Nanobody changes against an Enterococcus PTS EIIB protein

A loop proline with two tyrosines nearby marks this site on a PTS EIIB type-2 domain-containing protein from Enterococcus, with several glutamates in the neighbouring helices. All structures and binding effects here are model predictions, and none is an experimental finding.

Target: MGFFQKKKNDASIQADAKPKTSNGKKYLIAVACRAGMGSSTLLHIKVKSVIEENGYPIETIHGNLDVLIGFTGDAFMSMADIAAEPDFQNKPYEVIGIQNIMSKEEIQGKLETFLETMQTK

Starting nanobody: EVQLAESGGGLVEPGGSLRLSCAASGRISDLKKVGWGRQAPGKQRELVATIFKSGVLWYVDSVKGRFTISRDNAKNTVYLQMNSLKPEDTAVYYCNAGGRLDDGSRIDSWGQGTQVTVSS

Structure prediction before any mutation:
């Protein structure tokens, strides 16, 4: 029986990520704002749209600022005023502020700057 | 729709080099991204290197500093220069082009693949 490699359904539940594999190399960005702000949901929808449209290797999680507790991902993204607060400086992840959450052009530019930053680390 | 054809795979010893080529049937300069993925036996296909329309380059960590992606828009061709090859690089390498166009349509095209085997 001939199988496509991609369609080969051997049904094996194998160990997924090995330490040397590239399978888990999508970057992770937390898109978050303060609780009760509807703008974080709109920002997240726009960010996901830009990621999909351009094929960036980025996954997102979305929530209020509590998602940053214990966060081990690559970046935190929010509106610019929140991103500029002292509590979010000097973090082990990148901090990305968006001035106009309706601007896909700004979001795309900021995401591409993030990708370039991660390539030089 | 863009049709993609890879070439340049082969058998090489560890530390060796190969250059992959991908010929495209459509204008690759109009696409949001072009690049390469690979699939090793028993693993999911993974992206390896990408050129975005803006010119930004992206590489998966395991190939940084060893692989170089480039394109020639006049020839509608994408290249992957692979240096310092390791056995872990053994995979079928696929050319990829895609992204969402302004009219909302999506392109996500993959070639048939070219085998790269790194073995002593």
């Amino acid at each position: 029986m001939g199988f496509f490699q991609k369609k080969k359904n051997d049904a094996s539940i194998q160990a997924d990520a090995k330490p040397k594999t590239s399978n888990g190399k999508k970057y992770l960005i937390a898109v978050a704002c303060r609780a009760g702000m509807g703008s974080s949901t709109l920002l997240h929808i726009k960010v996901k749209s830009v990621i999909e449209e351009n094929g960036y290797p980025i996954e997102t999680i979305h929530g209020n600022l509590d998602v940053l507790i214990g966060f081990t991902g690559d970046a935190f993204m929010s509106m610019a005023d929140i991103a500029a607060e002292p509590d979010f400086q000097n973090k082990p992840y990148e901090v990305i502020g968006i001035q106009n959450i309706m601007s896909k052009e700004e979001i795309q530019g900021k995401l591409e700057t993030f990708l370039e930053t991660m390539q030089t680390k | 729709e863009v049709q993609l054809a890879e070439s340049g795979g082969g058998l090489v010893e560890p530390g060796g080099s190969l250059r992959l080529s991908c010929a495209a049937s459509g204008r690759i300069s109009d696409l949001k991204k072009v690049g390469w993925g690979r699939q090793a036996p028993g693993k999911q296909r993974e992206l390896v290197a990408t050129i975005f329309k803006s010119g930004v380059l992206w590489y998966v960590d395991s190939v940084k500093g060893r692989f170089t992606i480039s394109r020639d828009n006049a020839k509608n061709t994408v290249y992957l220069q692979m240096n310092s090859l390791k056995p872990e690089d053994t995979a079928v390498y696929y050319c990829n082009a895609g992204g969402r166009l302004d009219d909302g349509s999506r392109i996500d095209s993959w070639g048939q693949g070219t085998q790269v085997t790194v073995s002593s």

Numbering runs sequentially along each chain, not by an antibody scheme. At the start, binder CDR2 lies against target Y27, Y56, P57 and the helix spanning E112 to Q119, while CDR3 reaches target E52 and E53. Each mutant is made from, and compared with, the best design so far, called the working design.

1. Q: Which better describes K32G/S54T/G99R: a stronger binder than the working design, or a weaker one? A: A much weaker one, by prediction, with no reliable placement on the target. Before the changes, binder S54 in CDR2 hydrogen-bonds to target E112, K32 in CDR1 grazes target E53 and N54, and G99 in CDR3 brushes E53. Arginine might suit this acidic patch by charge yet lack room, though no single change can be blamed.

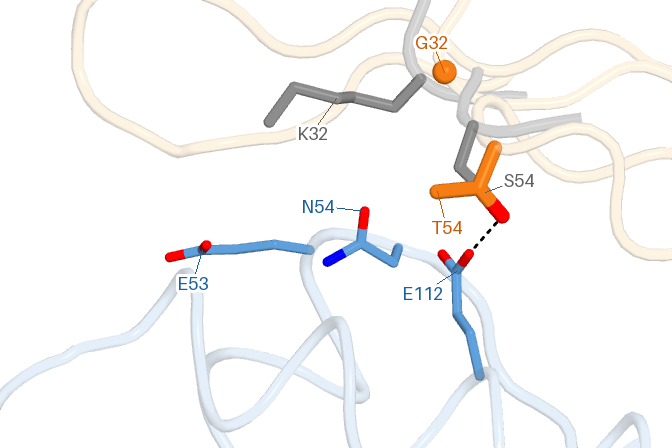
Binder S54T and K32G near target E53, N54 and E112, with old side chains gray, new ones orange and target residues blue. Throughout, dashed lines are the polar contacts of just the one model drawn; only those that persist from model to model count as bonds in the text.

2. Q: Were the binder to carry W58I/Y59T/R106K, how would it fare? A: Far worse, the model predicts, and its position becomes uncertain. Binder W58 in CDR2 had rested against target Y27, P57 and Q119, the Y59 backbone had bonded to Q119, and R106 in CDR3 had formed a salt bridge with target E52. Lysine keeps that charge, so losing the two aromatic rings is the likelier cause.

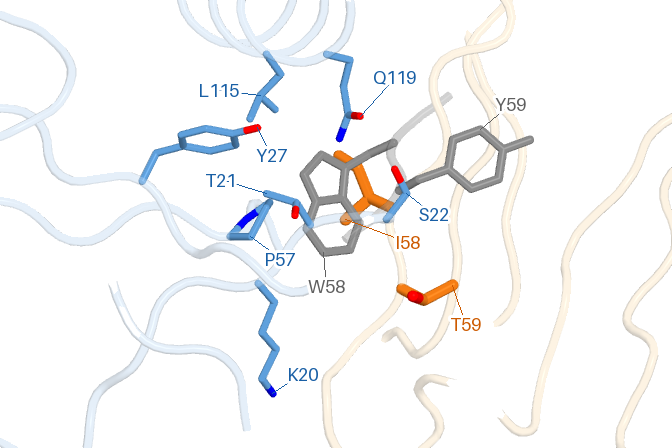
Binder W58I and Y59T with target Y27, P57, L115 and Q119.

3. Q: Could W58F/R100K give a tighter hold? A: Yes, a tighter predicted hold, and this becomes the working design. Binder F58 stays against target Y27 and P57 but lets go of Q119. In CDR3, K100 keeps the arginine's packing and backbone hydrogen bond with target E53, while the salt bridge moves from E52 to E53. The binder shifts, its F52 gaining target P57 and its framework K64 no longer leaning on Q119. The two changes share the credit.

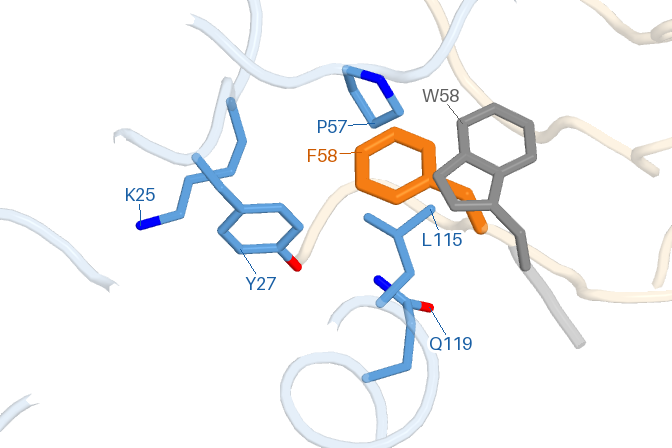
Binder W58F with target K25, Y27, P57 and Q119.

4. Q: If F52Y/S54V/Y59W were the only difference, would binding remain the same? A: No, it is predicted to fall sharply, leaving no dependable binding arrangement. Binder F52 in CDR2 had nestled against target Y56 and P57, where an added hydroxyl may fit poorly. Valine cannot make the side-chain hydrogen bond from binder S54 to target E112, and tryptophan adds bulk where Y59 bonds to target Q119 through its backbone.

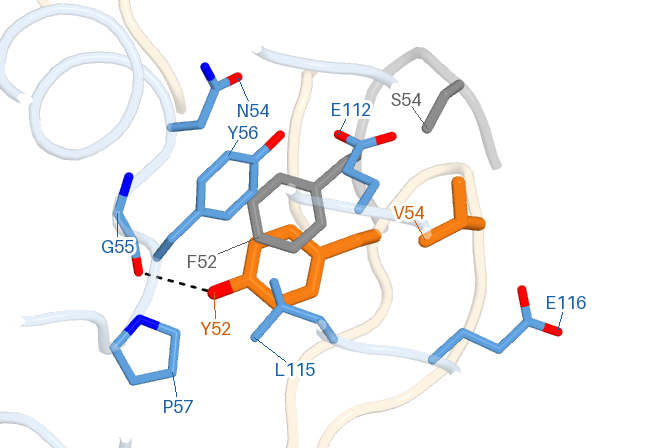
Binder F52Y and S54V with target Y56, P57 and E112.

5. Q: What's L31F/R106K/I107V likely to do to binding? A: Enhance it, according to the model, so all three changes are kept. Binder K106 preserves the salt bridge to target E52 without the arginine's additional packing. Positions 31 in CDR1 and 107 in CDR3 make no lasting target contact before or after. The binder resettles and its D61 pairs with target K25, which may help, but the contacts do not reveal which change is responsible.

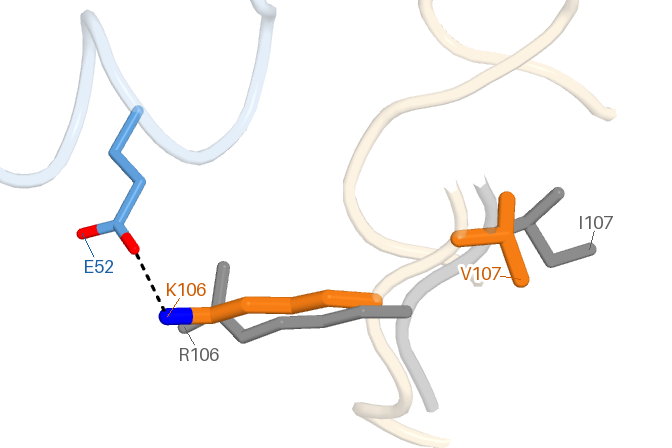
Overlay of binder R106K and I107V with target E52.

6. Q: Is F52W/F58I/K106R a stronger binder than the working design, or a weaker one? A: A far weaker one in the prediction, which cannot place it with confidence. Binder F52 and F58 had both touched target P57, each also meeting a tyrosine. Enlarging one ring and removing the other plausibly spoils that fit. Arginine at 106 has already bridged to target E52, making it a less likely cause.

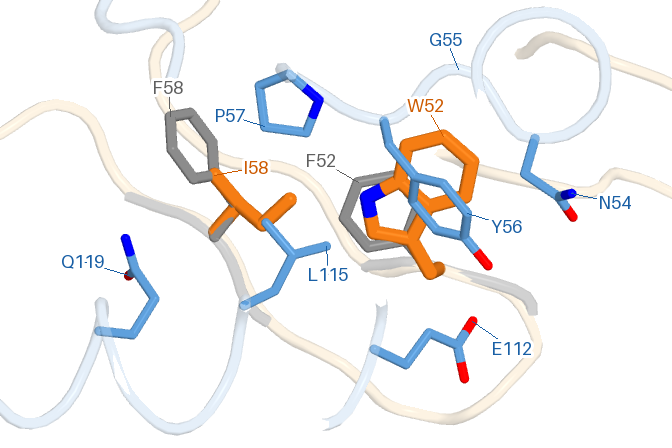
Overlay of binder F58I and F52W with target Y56, P57 and L115.

7. Q: How would the binder fare with L57G? A: Much worse, as modelled, with no convincing position on the target. Binder L57 only skims target Q119, so lost contact explains little. Glycine may instead loosen the stretch of CDR2 that presents V56, F58 and Y59.

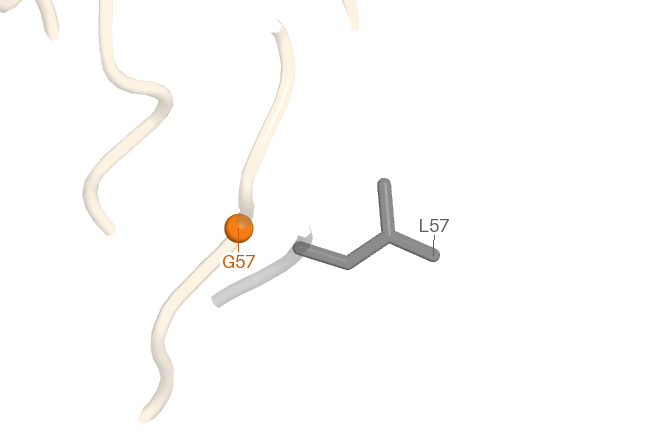
Binder L57G, with no target residue close enough to be drawn.

8. Q: Could F58W tighten the hold? A: No, the predicted hold stays similar, and F58 is retained. Binder W58 covers target Y27 and P57, reaches Q119 and adds a hydrogen bond to Y27. However, binder F52 loses target P57 and binder D61 loses target K25, so gains and losses may cancel. This hints that K100 matters more to the gain in mutant 3.

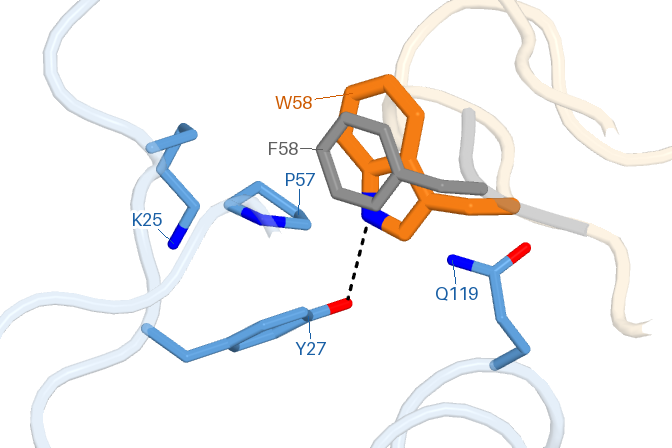
Binder F58W with target K25, Y27, P57 and Q119.

9. Q: With F52I/F58L/Y59I, would binding remain the same? A: No, the model expects a steep drop and finds no trustworthy complex. Binder F52 and F58 had covered target Y27, Y56 and P57, and the Y59 backbone had bonded to target Q119. The replacements are hydrophobic but lack flat faces, which suggests that this surface needs rings as well as nonpolar character.

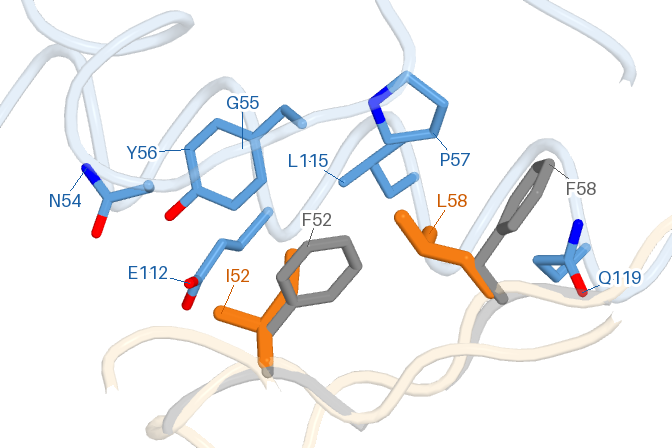
Overlay of binder F58L and F52I with target Y56, P57 and Q119.

10. Q: What's F58S likely to do to binding? A: Greatly diminish it, by prediction, leaving the docking unresolved. A small polar serine probably cannot cover target Y27 and P57 as binder F58 does. As a lone change, it shows how heavily the modelled interface depends on this position.

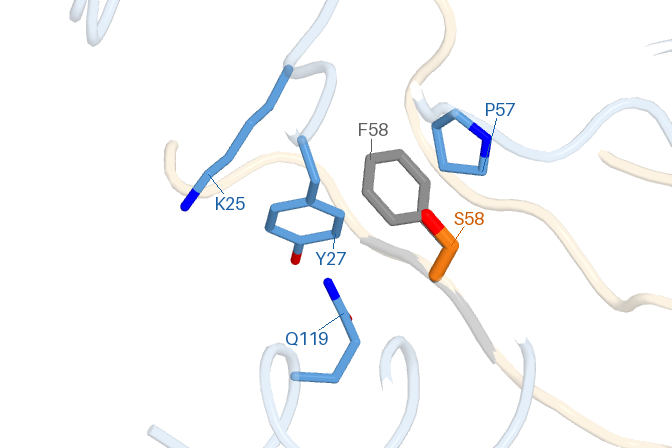
Overlay of binder F58S with target Y27, P57 and Q119.

11. Q: Does G99S make a stronger binder or a weaker one? A: A weaker one, as computed. Binder G99 lightly touches target E53, whereas S99 has no persistent contact. The binder moves, parting its K33 from target G55, F52 from P57 and D61 from K25. Glycine may allow a CDR3 shape that a side chain disturbs.

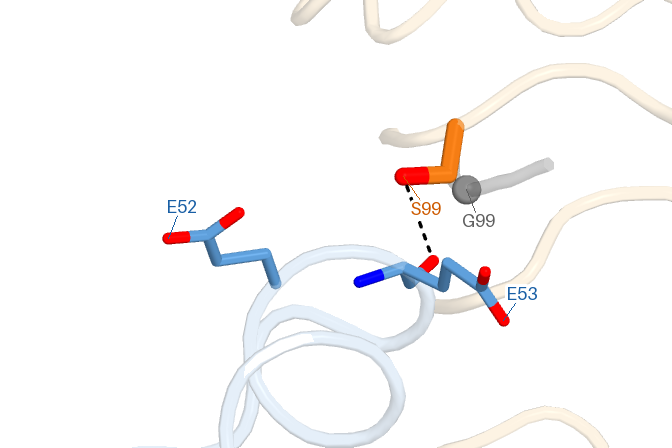
Binder G99S with target E52 and E53.

12. Q: Were the binder to carry F52Q/K100N, how would it fare? A: Far worse in the model, which settles on no clear placement. Glutamine replaces the ring lying against target Y56 and P57, and neutral asparagine cannot keep the salt bridge from binder K100 to target E53. Either loss could be decisive.

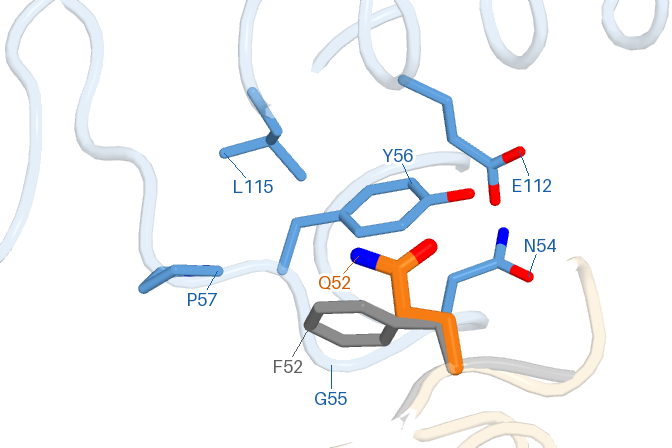
Overlay of binder F52Q with target Y56, P57 and L115.

13. Q: Could K33F give a tighter hold? A: Yes, the hold is predicted to tighten, and the working design takes on F33. Both side chains at this CDR1 position lie against target G55, and the binder shifts without gaining new partners. Glycine leaves the backbone exposed, and a flat ring may cover it better than a flexible, charged lysine.

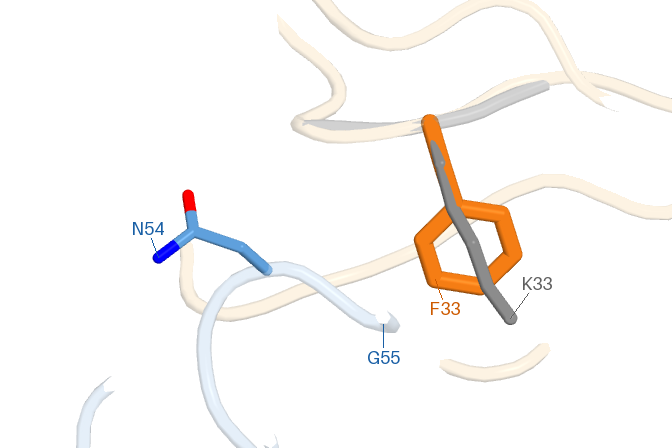
Overlay of binder K33F with target N54 and G55.

14. Q: If V56Y were the only difference, would binding remain the same? A: No, predicted binding falls a long way. Binder V56 in CDR2 sits against target E112 and E116. Tyrosine trades E112 for L115 and hydrogen-bonds to the L115 backbone. As the binder moves, its F58 and D61 meet target K26 and its K64 bonds to the Q119 backbone, but binder F52 loses target P57 and K106 loses its bridge to E52. The bulky ring seems to push the binder out of a better fit.

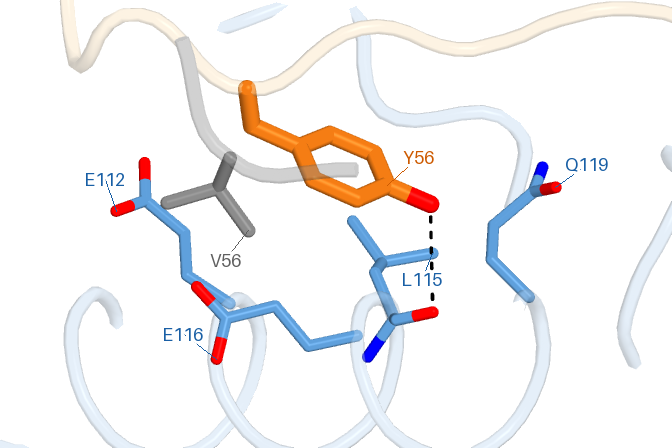
Binder V56Y with target E112, L115, E116 and Q119.

15. Q: What's F33G/K100N likely to do to binding? A: Severely diminish it, the model says, with no secure position found. Glycine removes the binder's ring from target G55, and asparagine removes the charge facing target E53. Both mutants carrying K100N are predicted to bind much more weakly, but neither isolates it.

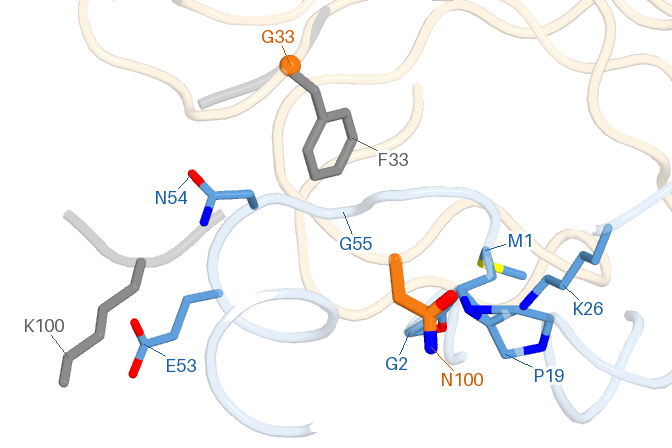
Overlay of binder K100N and F33G with target E53, N54 and G55.

The best design overall is mutant 13, which carries L31F/K33F/W58F/R100K/R106K/I107V. It is predicted to bind far better than the start, with a confidently modelled interface.

Final nanobody: EVQLAESGGGLVEPGGSLRLSCAASGRISDFKFVGWGRQAPGKQRELVATIFKSGVLFYVDSVKGRFTISRDNAKNTVYLQMNSLKPEDTAVYYCNAGGKLDDGSKVDSWGQGTQVTVSS

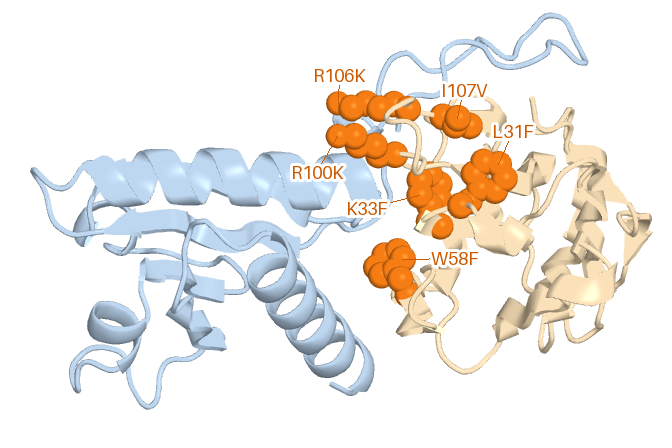
The whole final complex, with the target pale blue, the binder pale orange and side chains that differ from the start as orange spheres.

The predictions favor aromatic rings over the target's Y27, G55, Y56 and P57: phenylalanine at binder 33, phenylalanine or tryptophan at 58, and phenylalanine at 52, although 52 is never changed alone. They favor positive charges at binder 100 and 106, both lysine in the best design, facing target E53 and E52. Along the target helix from E112 to Q119, that design keeps a hydrogen-bonding serine at binder 54, a compact valine at 56 and the backbone bond from Y59.

They disfavor serine at binder 58 or 99, glycine at 57 and tyrosine at 56, and, less certainly, aliphatic side chains at 52 or 58 and loss of the charge at 100. New contacts bring no predicted benefit in the mutants that also pull binder F52 away from target P57.